User: The target is a DUF4224 domain-containing protein, with this sequence: METEILSDEELVAITGYKPRAWQRRWLTEKGWHFVESRGGRPLVGRQYARQKLSGVVIDTLPVAPAPPPTPAWTPDFSRVK

The starting design is a 78-residue minibinder: QSLRARRIARAHRRLARLALRVTRRLRAGRASKARGRRVLALGDAFIAANIRSPSPSTQRYLQSLNEIFDDLEDVVDQ

Co-folded model of the target and the binder:
């Protein structure tokens, strides 16, 4: 019996990413609804995911148009010992 | 496909090396979880800048960091 919440493996299959922060960013970018657990794991309903993946337009709520610009993204490697 | 592509490729390599090193140090008890979280934040910034990129090479860089950042996240969350 499958749970009502997608497994970690199912999240990887859907988002293509294993890190939880990256999964959340993918879900946000694609307009998916999810709830975060205390550990930051995205909690996605199984029935919701089936409908979303089937091509049914669940909601066309405004999605943030573009991520904020990071024009000069540069990791600060000088602060890491 | 030029300067931007090279900059992204360089950032990807630097980020991969840093994340691997910090993960190893965390497993050895030689780094703080705060340092691990800072590296996780750098990974989040990289994906935020690149998640919408149409470039197949950029998407491949994101995929190459996938396992590395999963491992780091797991170690930080222990």
């Amino acid at each position: 019996m499958e749970t009502e919440i997608l497994s970690d493996e199912e999240l990887v299959a859907i988002t293509g990413y294993k890190p939880r922060a990256w999964q959340r960013r993918w879900l946000t970018e694609k307009g998916w609804h999810f709830v975060e657990s205390r550990g930051g794991r995205p909690l996605v309903g199984r029935q919701y995911a089936r409908q979303k993946l089937s091509g049914v337009v669940i909601d066309t709520l405004p999605v943030a148009p573009a991520p904020p610009p990071t024009p000069a993204w540069t990791p600060d490697f000088s602060r890491v010992k | 496909q030029s300067l931007r592509a090279r900059r992204i490729a360089r950032a990807h390599r630097r980020l991969a090396r840093l994340a691997l090193r910090v993960t190893r140090r965390l497993r050895a008890g030689r780094a703080s979880k705060a340092r691990g979280r800072r590296v996780l934040a750098l990974g989040d910034a990289f994906i935020a800048a690149n998640i919408r990129s149409p470039s197949p090479s950029t998407q491949r860089y994101l995929q190459s960091l996938n396992e590395i950042f999963d491992d780091l996240e797991d170690v930080v969350d222990q």

How does it sit on the target?

Model: Nothing here is measured; structures and binding effects alike are predictions. The binder's third helix follows the target from G16 to W22, mixing backbone hydrogen bonds, salt bridges and packing. Its second helix and the following loop meet target Y17, W22, R25, W26 and E29. The first and second helices also touch the target's tail, at W73, P75, F77 and V80. This design is our initial baseline.

User: Does the mutation E73I push affinity up or down?

Model: Far down, in the prediction. Binder E73, in the third helix, lies against target P19 and R20, hydrogen-bonds to the backbone of R20 and A21, and forms a salt bridge with R20. Isoleucine can make none of those polar contacts, and the variant has no reliable pose.

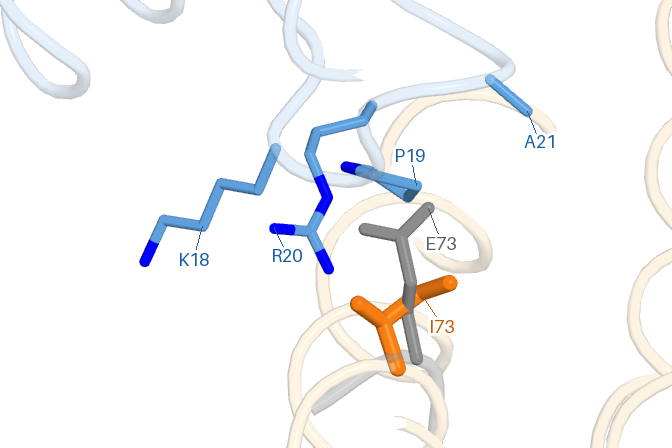
E73I overlaid on the baseline pose near target K18, P19, R20 and A21, with the old side chain gray, the new one orange and target residues blue. Here and below, any dashes link polar atoms that lie close in one sampled model; some don't hold up in repeat predictions, and the text doesn't count them.

User: Tell me plainly whether G43L helps or harms binding.

Model: It harms predicted binding badly. Binder G43, in the second helix, only grazes target W22. With leucine, the binder cannot be placed with confidence, perhaps because there is no room for a side chain that large.

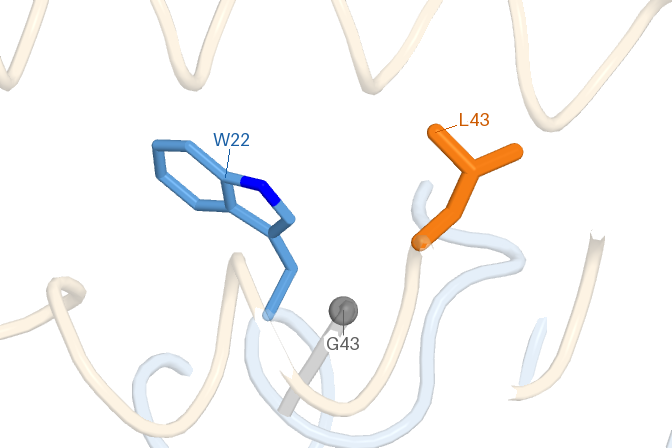
G43L beside target W22.

User: Does Q63S cost us any binding?

Model: Yes, modelled binding falls. Binder Q63 reaches from the third helix to hydrogen-bond with the backbone of target G16. Serine is probably too short to reach this loop, and the docking becomes uncertain.

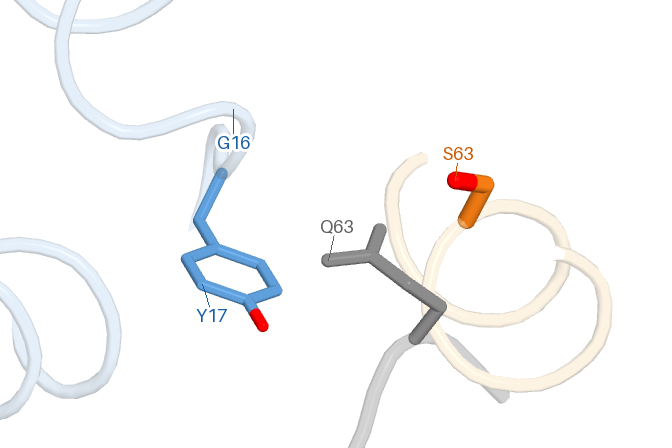
Q63S with target G16 and Y17.

User: Which way does L42R move affinity?

Model: Sharply down, as computed. Binder L42, in the second helix, rests against target P75, while the arginine variant finds no dependable fit. A charged group likely makes a poor partner for the nonpolar proline ring.

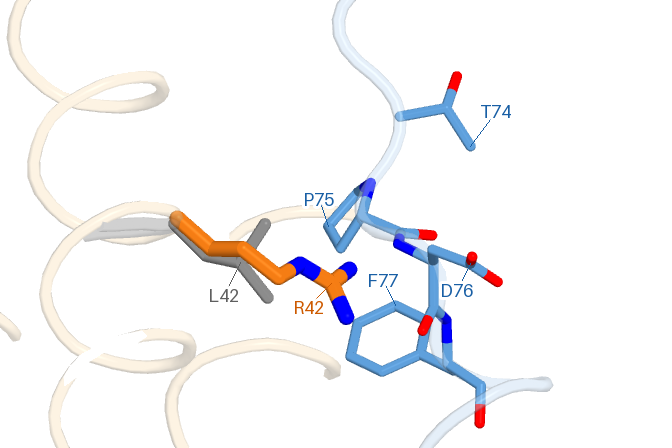
L42R overlaid on the baseline pose, near target T74, P75, D76 and F77.

User: Is E73M a help or a harm?

Model: A large predicted harm, with no convincing pose. Methionine has roughly glutamate's reach and flexibility but no charge, which suggests that filling the space beside target R20 is not enough.

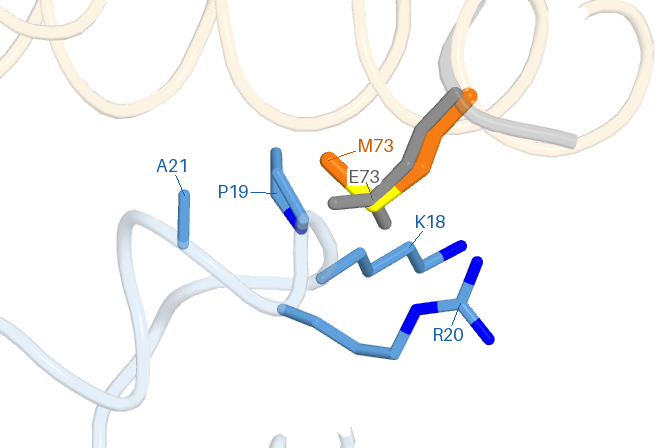
E73M on the baseline pose, beside target K18 through A21.

User: Do we give up anything with F69M?

Model: Yes, a great deal of predicted binding. Binder F69, in the third helix, presses against target W22, and with methionine the placement is doubtful. A flexible chain may be unable to replace a flat ring against tryptophan.

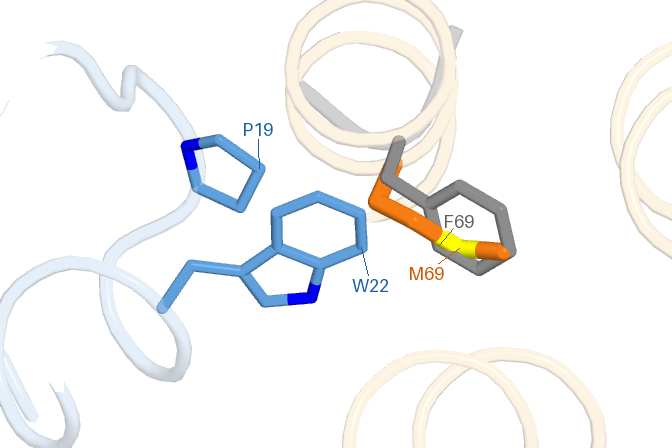
F69M laid onto the baseline pose, with target P19 and W22.

User: What is your view of E73D, up or down?

Model: Expected affinity goes far down, and no trustworthy pose emerges. Aspartate keeps the charge but is a carbon shorter. Taken with isoleucine and methionine, this implies that the site at target R20 and A21 needs both glutamate's charge and its length.

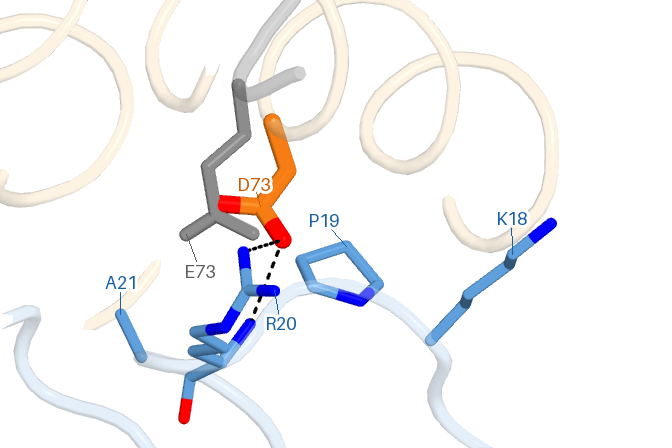
E73D alongside target K18, P19, R20 and A21.

User: Does G43F help or hurt?

Model: It hurts severely in the prediction. Glycine's light touch on target W22 gives way to an unresolved complex. An aromatic ring can stack on tryptophan, but only given space, and like leucine it probably crowds the interface.

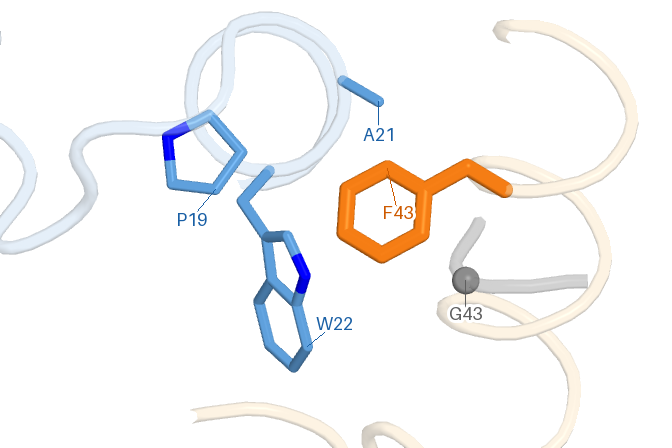
G43F near target P19, A21 and W22.

User: Is there a binding penalty for Q63M?

Model: No, predicted binding improves. The binder trades its hydrogen bond to the backbone of target G16 for packing against target Y17. Methionine has the length serine lacks, and its nonpolar chain plausibly suits the tyrosine ring. Q63M joins the baseline.

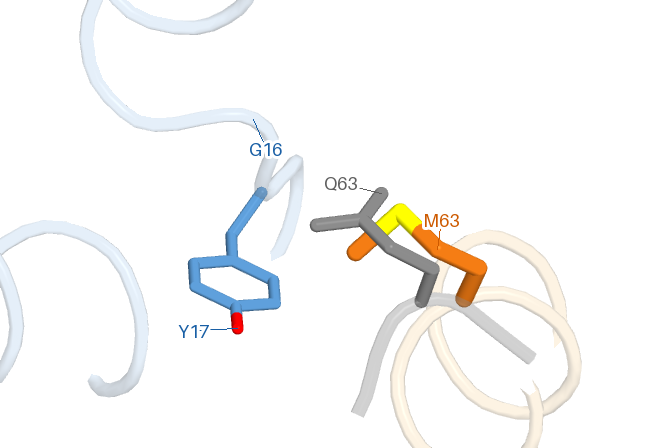
Q63M next to target G16 and Y17.

User: On that baseline, does Q59W raise or lower affinity?

Model: It greatly lowers computed affinity. Binder Q59, in the third helix, hydrogen-bonds to target Y17 in this baseline. Tryptophan leaves the pose uncertain, possibly because its bulky ring cannot reproduce that bond in the space available.

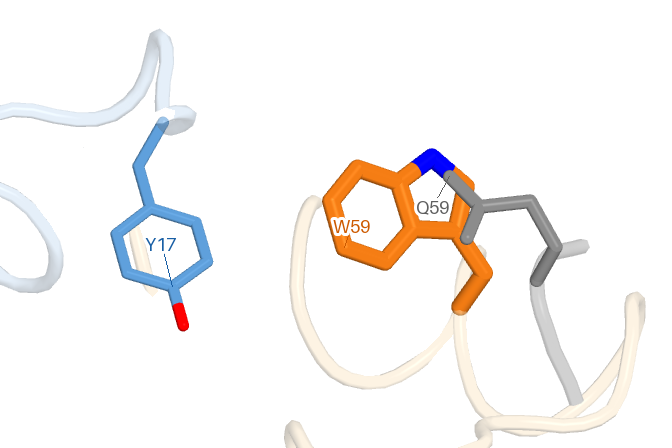
Q59W beside target Y17.

User: Plainly, is D44Y good or bad for binding?

Model: Very bad, as modelled. Binder D44, in the second helix, forms a salt bridge with target R25. Tyrosine removes the negative charge and adds bulk, and either could explain why the variant lacks a credible pose.

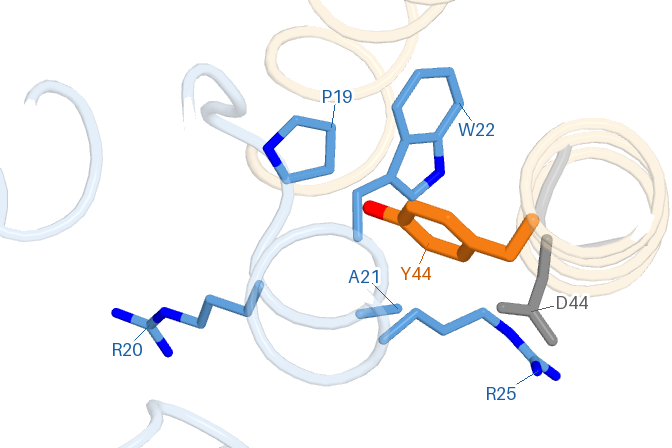
D44Y overlaid on the baseline pose, with target P19 through W22 and R25.

User: Does R35L cost us anything?

Model: Yes, predicted binding drops steeply. Binder R35, in the second helix, lies along target K81 and hydrogen-bonds to its backbone. Leucine's side chain cannot make that bond, which may loosen the target's tail, though no firm pose is available to confirm it.

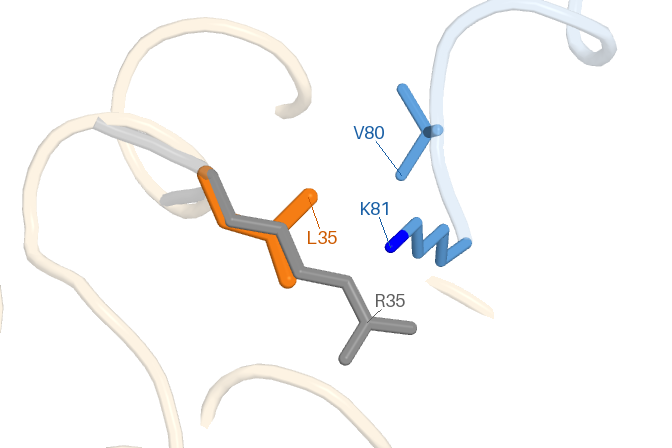
R35L on the baseline pose, near target V80 and K81.

User: Would you expect N66M to send affinity up or down?

Model: The prediction is far down. Binder N66, in the third helix, hydrogen-bonds to the backbone of target G16 and K18 and nestles against Y17 and K18. Methionine has no amide to pair with that backbone, a likely reason the docking becomes unreliable.

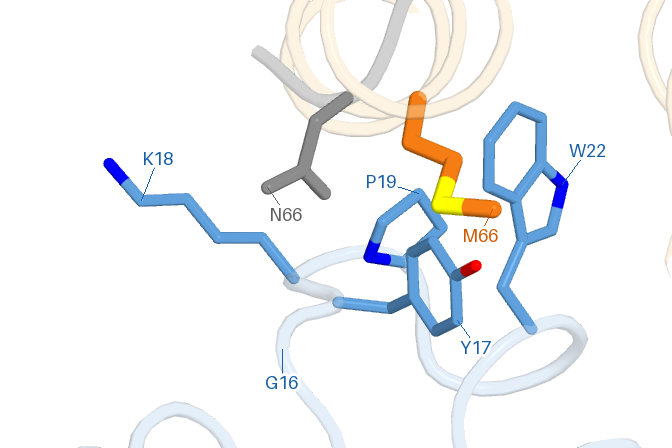
N66M laid onto the baseline pose, with target G16 through P19 and W22.

User: Tell me whether D70G helps or harms.

Model: It helps predicted binding greatly. Binder D70, in the third helix, sits against target K18 and P19, whereas glycine hardly brushes them. Elsewhere, binder D44 gains packing against target A21, and binder R35 loses its hydrogen bond to the backbone of target K81, so that bond appears dispensable here. Removing the aspartate may relieve crowding and let the helices settle better. D70G is carried forward with Q63M.

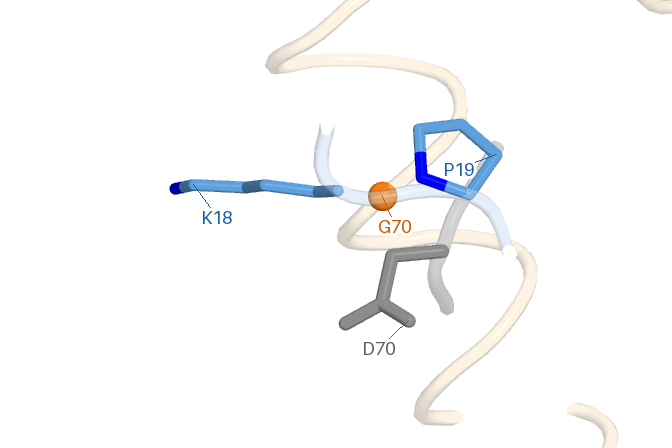
D70G with target K18 and P19.

User: Is any binding lost with R14K in this round?

Model: No, modelled binding stays about level. Binder R14, in the first helix, leans on target F77, while lysine makes no lasting target contact. That packing seems to contribute little, and the baseline is unchanged.

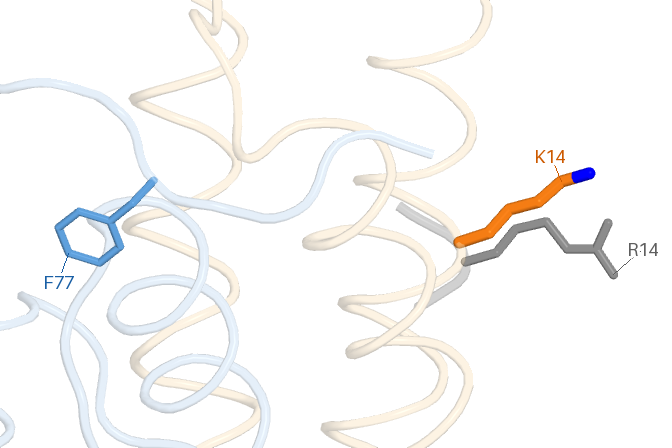
R14K beside target F77.

User: Where does F46W take affinity?

Model: Down, by the prediction. Binder F46, in the second helix, touches target W73 in the starting design but has no persistent target contact in this baseline, and neither does tryptophan. Binder I51 gains packing against target Y17. The contacts do not explain the decline.

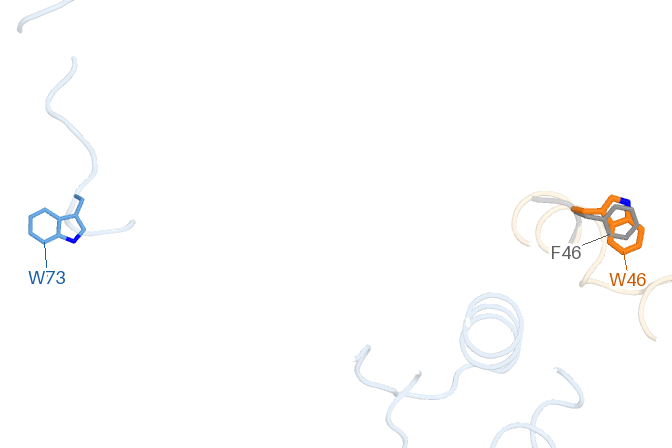
F46W near target W73.

User: Does R14L help binding or harm it?

Model: Neither, really, as computed. Like lysine, leucine gives up the contact with target F77 and forms no stable replacement. The position appears tolerant of both charged and nonpolar side chains, and the baseline keeps arginine.

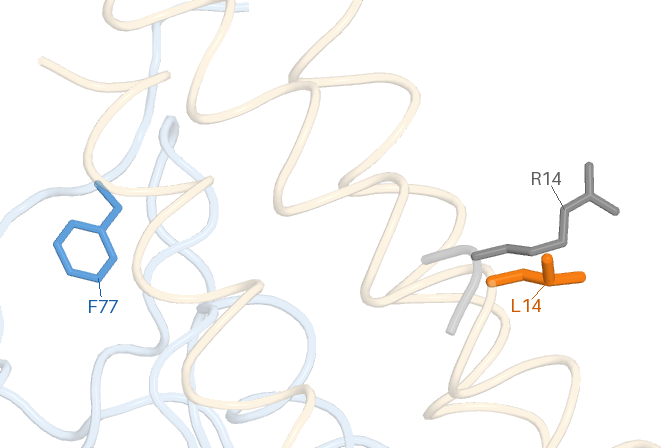
R14L with target F77.

User: Do we pay anything in binding for G43M?

Model: Yes, the predicted loss is large. Where glycine just skims target W22, methionine yields no well-defined complex. Branched, aromatic and flexible replacements all fare alike, which points to size as the problem.

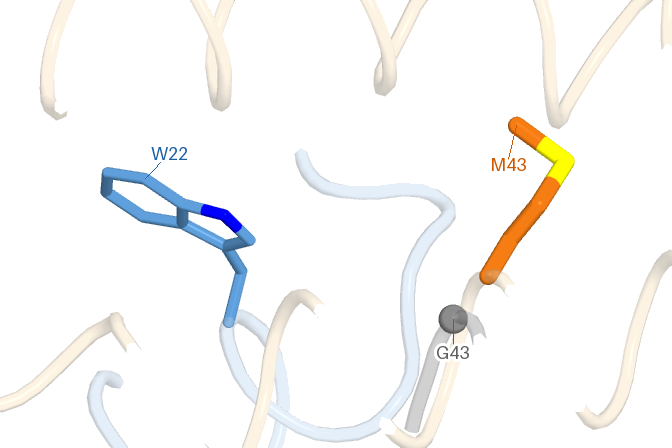
G43M next to target W22.

User: Which design comes out best overall?

Model: The one carrying Q63M and D70G, with a confidently modelled interface and far better predicted binding than the start. Its sequence is: QSLRARRIARAHRRLARLALRVTRRLRAGRASKARGRRVLALGDAFIAANIRSPSPSTQRYLMSLNEIFGDLEDVVDQ

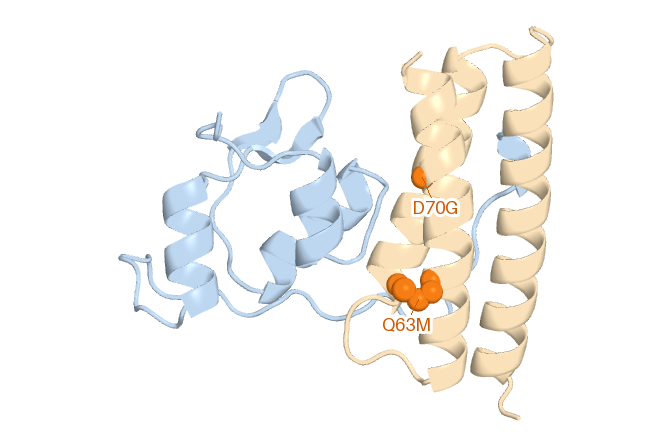
The whole final complex, with the target pale blue, the binder pale orange and the changes Q63M and D70G as orange spheres.

User: So what does this target want from a binder?

Model: The predictions favor precisely fitted polar groups along the target's G16 to R25 stretch. On the binder, that means glutamate at 73 for the site around target R20, asparagine at 66 for the loop backbone, glutamine at 59 near target Y17, and aspartate at 44 for target R25. Binder R52, E67 and D77 add salt bridges, though no round tests them.

They also favor nonpolar binder side chains around the target's rings: methionine at 63, leucine at 42, and phenylalanine at 69 and 46. Of these, only L42 shows a clear contact in the final pose, now with target F77, while binder I47, L62 and L65 surround target W22. Arginine is preferred to leucine at binder position 35 for uncertain reasons, and position 14 tolerates both replacements tried.

Finally, the predictions favor leaving room, with glycine at binder positions 43 and 70. They argue against bulk at 43, against shortening the side chains at 63 or 73, and against swapping the polar residues at 44, 59, 66 or 73 for more hydrophobic ones.